# Antibody mutations at the surface of a DksA/TraR zinc finger protein

The surface covered by this antibody Fv was a mostly helical patch on a zinc finger DksA/TraR C4-type domain-containing protein. It combined a helix near the N-terminus with helices and a loop near the C-terminus, mixing charged and hydrophobic side chains.

Target sequence: MVNHRTIEDRNTTLSVEDFAALRENLHEQRLFRQEQLLHLSAAATTRADALLDQRAAAQTEVRVKLAASARMVLADVEAALARMDQGRYGTCHLCRGPIARERLMIVPQARYCARCQQVREAGR

Starting Fv: VH: QVQLVQSGAEVKKPGASVKVSCKAFGYTFTRHVIHWVRQAPGQGLEWVGWINPKAGVTKYAQKFQGRVTMTRDTSISTAYMELSRLRSDDTAVYYCARLFQEVPVLALDVWGQGTMVTVSS VL: DIQMTQSPSSVSASVGDRVTIACRASQDISNRLNWYQQRPGKAPQLLIYAASNLHSGVPSRFSGSGSGTDFTLTINSLQPEDFATYYCQQFSDTTATFGGGTKLEIK

This is the structural model for those sequences.
């Protein structure tokens, strides 16, 4: 008998309650980002005003960057919700190992475990 | 306007406990992790831990394991940090801070005003 | 556990000077490094996130660079309000670890 099965000690394993909380966080984030994008498009100034006023042009550039960031986050959130629906949530896309519970509690939309995320960002 | 408002200063005896509150305004409280960071007089910033307010899940710095408990009440948008068995070197300003969680950005973008906890005999 | 080392621990400089503050991580943290400014008697404020991105409202005289283990904060043309303590902070392993701080003093 091998109590080495305590390697299966799943301090990082998600409970049913964890899944529910993370799903709700993701839904709330989706709604927030959808609303943010609506507000950013509704707040757009005319092109003529932006060309005639350097301050208006700077505000337009900030708005575009904020919208791009919001779209990126929204895409990741929607993909994470899809993974939950498909039963694939919590698995690193690169190493196929589990994504740590603590990492998901901070970045519920994460596709990669912390190590694989670092490797990808380092460009190795 | 997004802000975090903390409870007032506390004076405690060694061996007592303190519970500091951090109330969130201007955003959806459950959407962001809350960190606790302390600063002893004349010293640097020291991370204590975090709580995910939706899940109630916490992580504590190893130094504080067994002495710190972080909780929240989502109905009043308030996070709490309780530190037990206080000693004189726990004298510090205790801050709560909101985690800005946009990928790839993880940073503490909004800080409470701080709560001075003084532990003296 | 990831350790963060800041240098120098303090620096004296004049208004208009250029100052560089270094931060070193004990292991590769990619670009997951933030900088905070703390003025005397105040809470810290986010200055730079993800090594090089200025937080909203931060003057362009501040810049950050680096990745992996070595990071710098640069302040071009110091202003009176820049005399403060600066902290680096990593966020790569679900913990937050701060450097020891660098106090920027007048002269």
């Amino acid at each position: 008998m091998v109590n080495h099965r305590t390697i299966e000690d799943r301090n990082t394993t998600l409970s049913v309650e964890d899944f529910a909380a993370l799903r709700e966080n993701l839904h709330e984030q989706r709604l927030f980002r959808q609303e943010q994008l609506l507000h950013l498009s509704a707040a757009a100034t005319t092109r003529a005003d932006a060309l005639l006023d350097q301050r208006a042009a700077a505000q337009t550039e900030v708005r575009v960057k904020l919208a791009a960031s919001a779209r990126m986050v929204l895409a990741d959130v929607e993909a994470a919700l899809a993974r939950m629906d498909q039963g694939r949530y919590g698995t690193c896309h690169l190493c196929r190992g589990p994504i740590a519970r603590e990492r998901l509690m901070i970045v519920p939309q994460a596709r990669y475990c912390a190590r694989c995320q670092q490797v990808r960002e380092a460009g190795r | 306007q997004v802000q975090l408002v903390q409870s007032g200063a506390e004076v405690k005896k060694p061996g007592a406990s303190v519970k500091v509150s951090c109330k969130a305004f201007g955003y959806t409280f459950t959407r962001h992790v809350i960190h606790w960071v302390r600063q002893a007089p004349g010293q640097g910033l020291e991370w204590v831990g975090w709580i995910n307010p939706k899940a109630g899940v916490t992580k504590y710095a190893q130094k504080f394991q067994g002495r710190v408990t972080m909780t929240r009440d989502t109905s009043i948008s308030t996070a709490y940090m309780e530190l037990s068995r206080l000693r004189s070197d726990d004298t510090a300003v205790y801050y709560c801070a909101r985690l800005f969680q946009e990928v790839p950005v993880l940073a503490l973008d909004v800080w409470g005003q701080g709560t001075m906890v003084t532990v003296s005999s | 556990d990831i350790q963060m080392t800041q240098s120098p621990s303090s620096v004296s400089a004049s208004v208009g000077d250029r100052v560089t503050i270094a931060c070193r991580a004990s292991q590769d943290i990619s670009n997951r490094l933030n900088w905070y400014q703390q003025r005397p008697g105040k809470a810290p404020q986010l200055l730079i996130y993800a090594a090089s991105n200025l937080h909203s409202g931060v003057p362009s005289r501040f810049s950050g660079s680096g990745s992996g283990t070595d990071f710098t904060l640069t302040i071009n043309s110091l202003q009176p309000e820049d005399f403060a303590t600066y902290y680096c902070q990593q966020f790569s392993d679900t913990t937050a670890t701060f450097g020891g701080g660098t106090k920027l003093e007048i002269k």

Every structure and binding verdict here came from computation, with no experimental measurement behind it. HC and LC denote the antibody's heavy and light chains, numbered sequentially along each chain rather than by an antibody scheme. Each step was compared with the parent sequence, meaning the best design up to that point.

## LC position 91 in CDR-L3

Step 1 was LC F91I, and the parent sequence was predicted to remain the better binder. Isoleucine kept the hydrophobic character while giving up the aromatic ring. Neither design could be placed reliably on the target, so no contact explained the difference.

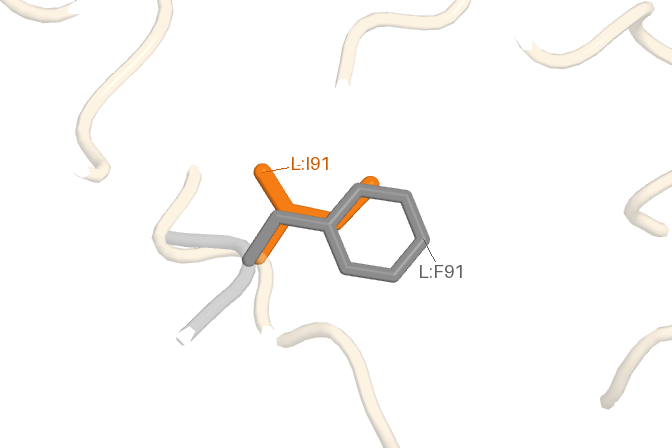
LC F91I, with the old binder laid onto the new pose, the old side chain gray and the new one orange; target residues, blue in these close-ups, were too distant to draw. In every panel, a dashed line is a polar contact in that particular model; only those that persist from model to model count as bonds in the text.

For LC F91D in step 2, the predicted strength of binding shrank. Both replacements had removed the ring, which may have supported the antibody's own structure, but the docking was again too uncertain to tell.

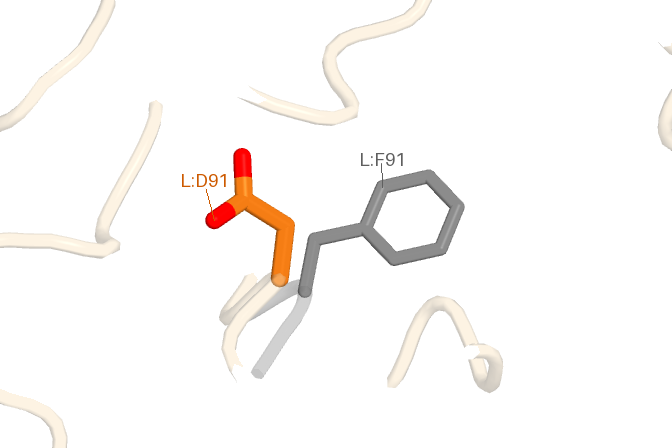
LC F91D, with the old binder laid onto the new pose and no target residue near enough to draw.

## CDR-H2 and CDR-L1

Looking at HC V57I in step 3, the computed verdict was unfavorable. The mutation added just one carbon to a branched CDR-H2 side chain. With no dependable pose before or after, the cause stayed open.

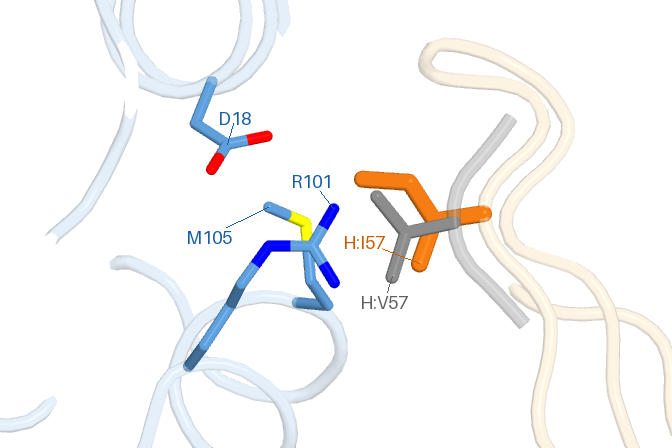
HC V57I with target Asp18, Arg101 and Met105.

Step 4, HC W50G, came back as a loss in predicted affinity. Glycine removed a large aromatic surface from CDR-H2 and would tend to loosen the backbone. Either could have mattered, although neither complex was defined well enough to show it.

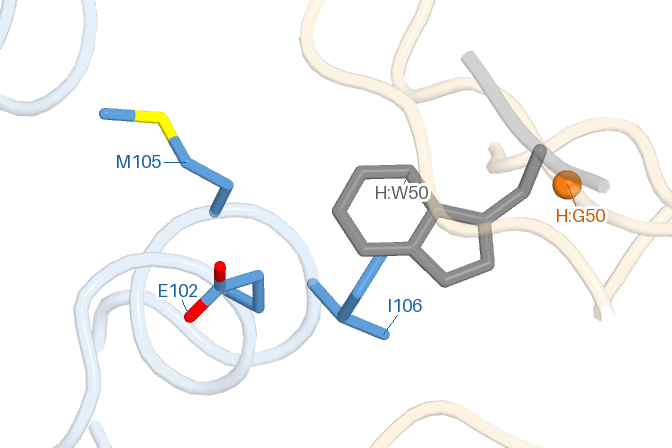
HC W50G with target Glu102, Met105 and Ile106.

With LC R32M in step 5, the parent sequence was still expected to bind better. Methionine kept a long side chain in CDR-L1 but dropped the positive charge. That hinted at a role for charge, though the binding geometry remained unresolved.

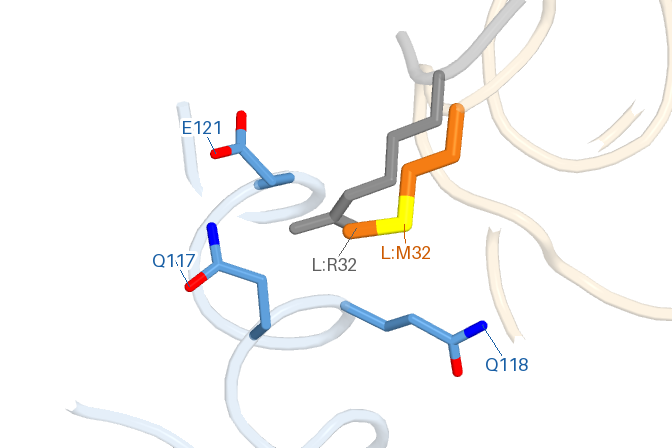
LC R32M with target Gln117, Gln118 and Glu121.

## HC position 103 in CDR-H3

For HC V103F in step 6, modelled binding grew stronger, and the mutation was carried forward. The valine design had lacked a credible pose, whereas this one settled onto the target with HC Phe103 against target Val73. The larger ring plausibly reached hydrophobic surface that valine could not.

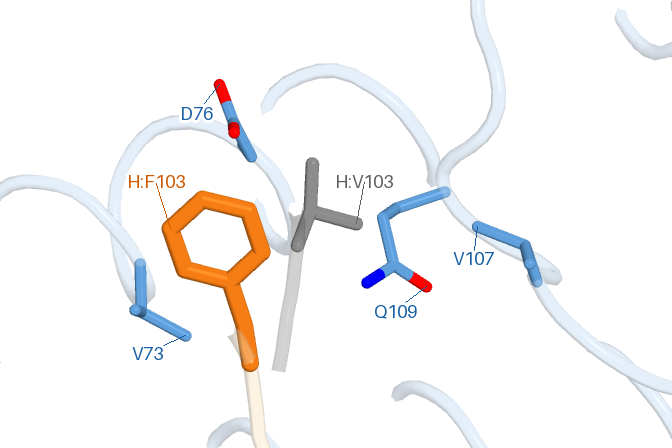
HC V103F with target Val73, Asp76, Val107 and Gln109.

## Along the target's C-terminal helices

The computed verdict on HC V57A in step 7 was neutral, so the parent sequence kept valine. HC Val57 had rested against target Arg101 and Met105, while alanine reached only Met105. Elsewhere, LC Ser30 picked up contact with target Glu121. Either the Arg101 contact mattered little or the new one offset its loss.

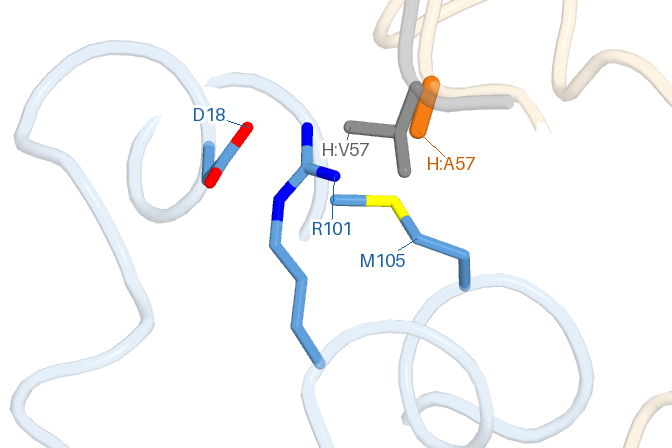
HC V57A with target Asp18, Arg101 and Met105.

Step 8, LC T94I, brought a large loss in predicted affinity. LC Thr94 in CDR-L3 had packed against target Glu102 and Arg103, and with isoleucine the Fv no longer docked reliably. Trading a hydroxyl for extra hydrocarbon probably suited those charged neighbors poorly.

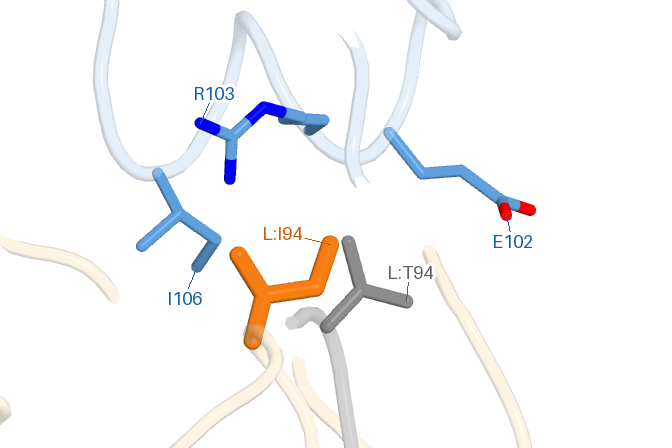
LC T94I laid onto the earlier pose, with target Glu102, Arg103 and Ile106.

With HC V57E in step 9, the parent sequence was predicted to be by far the better binder. Valine's packing on target Arg101 and Met105 gave way to an uncertain pose. Although glutamate could in principle pair with Arg101, it would also bring negative charge beside the methionine and near target Asp18 and Glu102. Since alanine was tolerated and isoleucine had fared worse in the starting background, this position seemed to prefer small, uncharged residues.

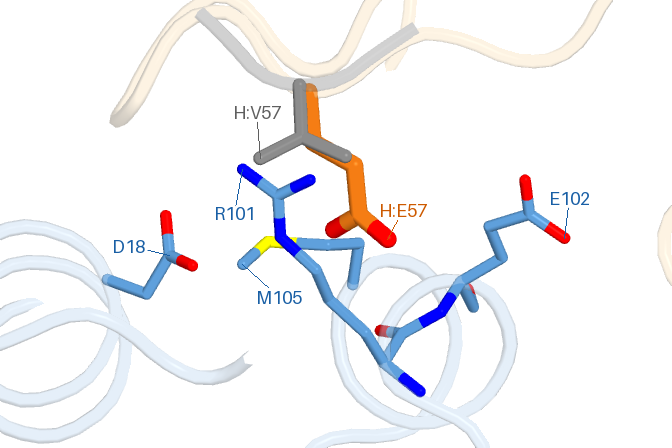
HC V57E laid onto the earlier pose, with target Asp18, Arg101, Glu102 and Met105.

For HC A55W in step 10, expected binding strength fell sharply. HC Ala55 in CDR-H2 had sat directly against target Met105, and the tryptophan variant found no convincing placement. A spot that fitted a methyl group likely had no room for an indole.

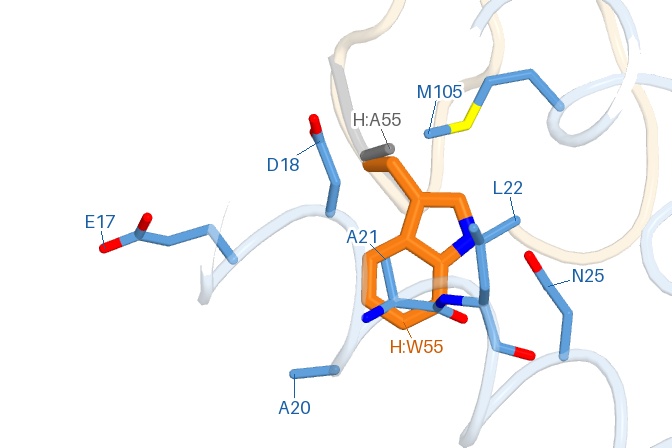
HC A55W laid onto the earlier pose, with target residues including Asp18, Ala21, Asn25 and Met105.

Looking at LC R32S in step 11, the modelled verdict was strongly unfavorable. LC Arg32 had formed a salt bridge with target Glu121, and the pose became unreliable with the short, neutral serine. Methionine had also lost ground here despite its length, suggesting that the positive charge was what counted.

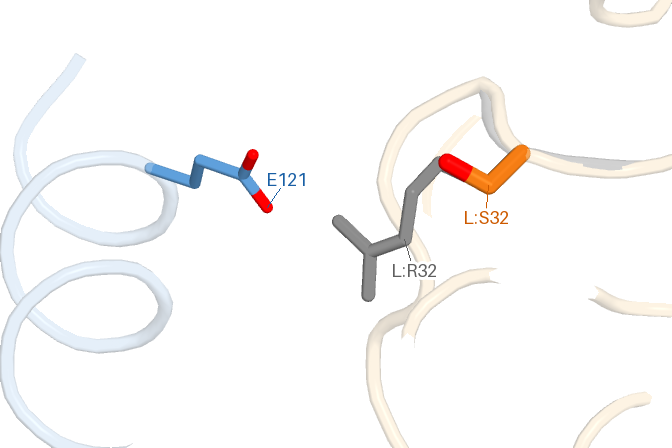
LC R32S laid onto the earlier pose, with target Glu121.

## Along the target's N-terminal helix

Step 12, HC K54R, gave a large gain in predicted affinity and joined HC V103F in the parent sequence. Lysine at this CDR-H2 position had lain along target Ala21, Glu24 and Asn25. Arginine kept that packing and added a salt bridge to target Glu28. Elsewhere, HC Thr30 gained a hydrogen bond to the same glutamate, and LC Thr94 came into contact with target Ile106.

Both side chains are positive, so the benefit presumably came from geometry. Arginine reaches farther, and its flat guanidinium group pairs well with a carboxylate.

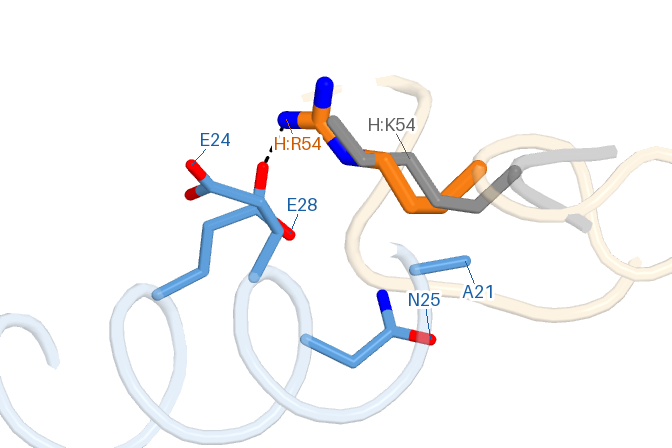
HC K54R with target Ala21, Glu24, Asn25 and Glu28.

With HC T30K in step 13, the updated parent sequence remained the better binder in the prediction. HC Thr30 in CDR-H1 had made a backbone hydrogen bond to target Asn25 as well as its bond to Glu28, whereas lysine only grazed Asn25. The hydrogen bond from HC Asn52 to target Asn25 also disappeared, as did the contact between LC Thr94 and target Ile106.

HC Leu99, HC Leu106 and LC Ser30 gained packing on target Ile106, Val107 and Glu121, respectively. That apparently did not repay the lost hydrogen bonds, and placing a lysine near a glutamate had produced no salt bridge.

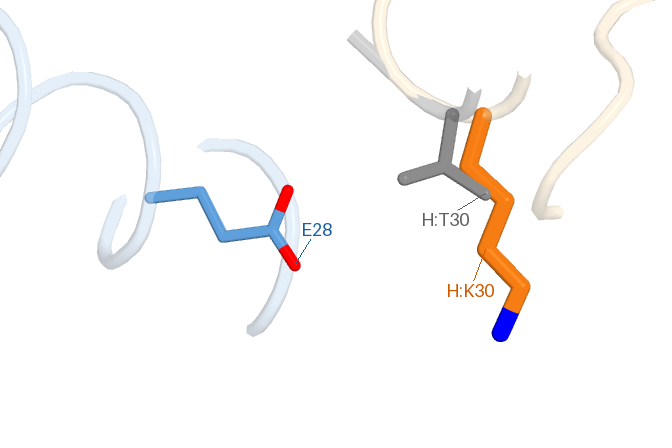
HC T30K with target Glu28.

For HC R31Q in step 14, computed binding weakened greatly. HC Arg31 in CDR-H1 had packed against target Glu28 and Phe32 while sitting close to the like charge of target Arg33. Glutamine should have eased that repulsion, yet the variant had no trustworthy pose. Arginine's packing may have been worth more than the repulsion cost.

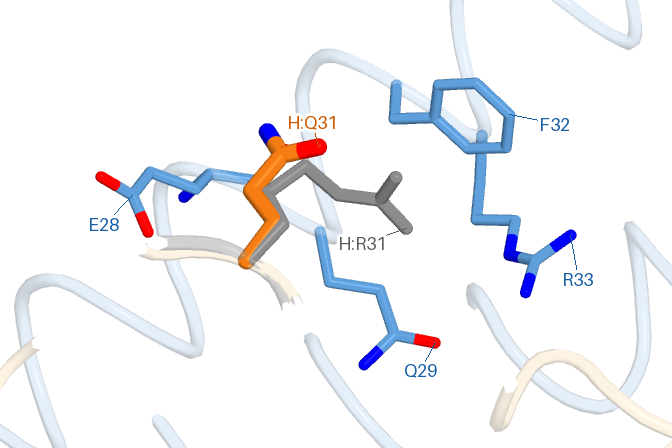
HC R31Q laid onto the earlier pose, with target Glu28, Gln29, Phe32 and Arg33.

## CDR-L3 beside target Arg103

The predicted verdict on LC D93W in step 15 was heavily unfavorable. LC Asp93 had formed a salt bridge with target Arg103 and touched target Ala114, and tryptophan left the docking unresolved. The mutation removed a charge and added bulk at once, so either could have been responsible.

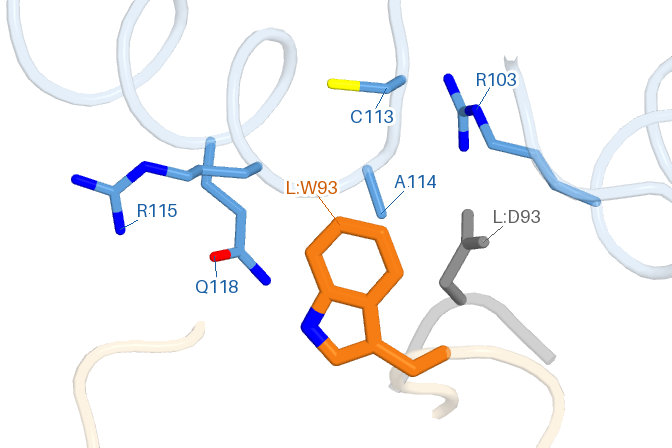
LC D93W laid onto the earlier pose, with target Arg103, Cys113, Ala114, Arg115 and Gln118.

Step 16, LC T94Q, showed a large loss in modelled affinity. Threonine had nestled among target Glu102, Arg103 and Ile106, while the glutamine variant could not be placed with confidence. Polar glutamine and hydrophobic isoleucine had both done badly here, which pointed to threonine's compact size as well as its polarity.

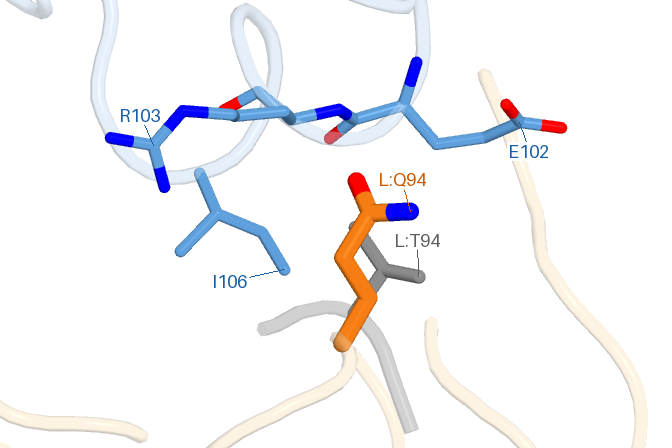
LC T94Q laid onto the earlier pose, with target Glu102, Arg103 and Ile106.

## The interface as a whole

The best design carried HC V103F + HC K54R. It was predicted to bind far better than the starting Fv, with moderate confidence in the modelled interface.

Final Fv: VH: QVQLVQSGAEVKKPGASVKVSCKAFGYTFTRHVIHWVRQAPGQGLEWVGWINPRAGVTKYAQKFQGRVTMTRDTSISTAYMELSRLRSDDTAVYYCARLFQEFPVLALDVWGQGTMVTVSS VL: DIQMTQSPSSVSASVGDRVTIACRASQDISNRLNWYQQRPGKAPQLLIYAASNLHSGVPSRFSGSGSGTDFTLTINSLQPEDFATYYCQQFSDTTATFGGGTKLEIK

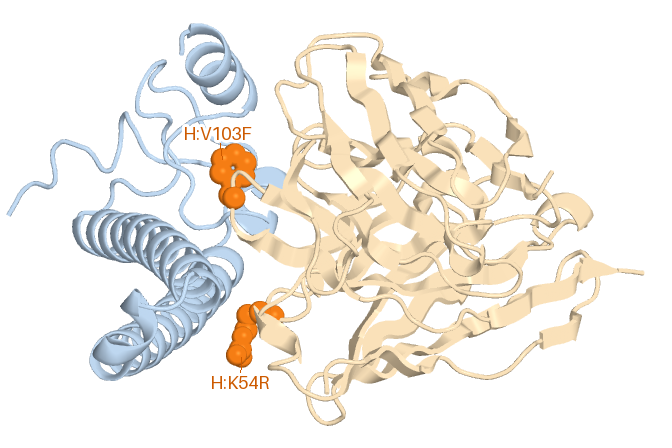
The whole final complex, with the target pale blue, the binder pale orange and the side chains at HC V103F and HC K54R as orange spheres.

Along the target's N-terminal helix, the predictions favored HC Arg54 paired with target Glu28, HC Thr30 and Asn52 hydrogen bonded to target Asn25, and HC Arg31 lying against target Glu28 and Phe32. Over target Met105 and Ile106, they favored the broad ring of HC Trp50, with small, uncharged residues at HC 55 and 57 beside the methionine. Phenylalanine was preferred to valine at HC 103, although its partner was less certain: it met target Val73 when introduced, but target Val107 and Gln117 in the final model.

On the light chain, the favored arrangement was LC Arg32 opposite target Glu121, LC Asp93 opposite target Arg103, and a compact threonine at LC 94. The predictions argued against removing either salt bridge, stripping the rings from HC 50 or LC 91, putting an acid at HC 57, or placing larger side chains at HC 30, HC 55 and LC 94.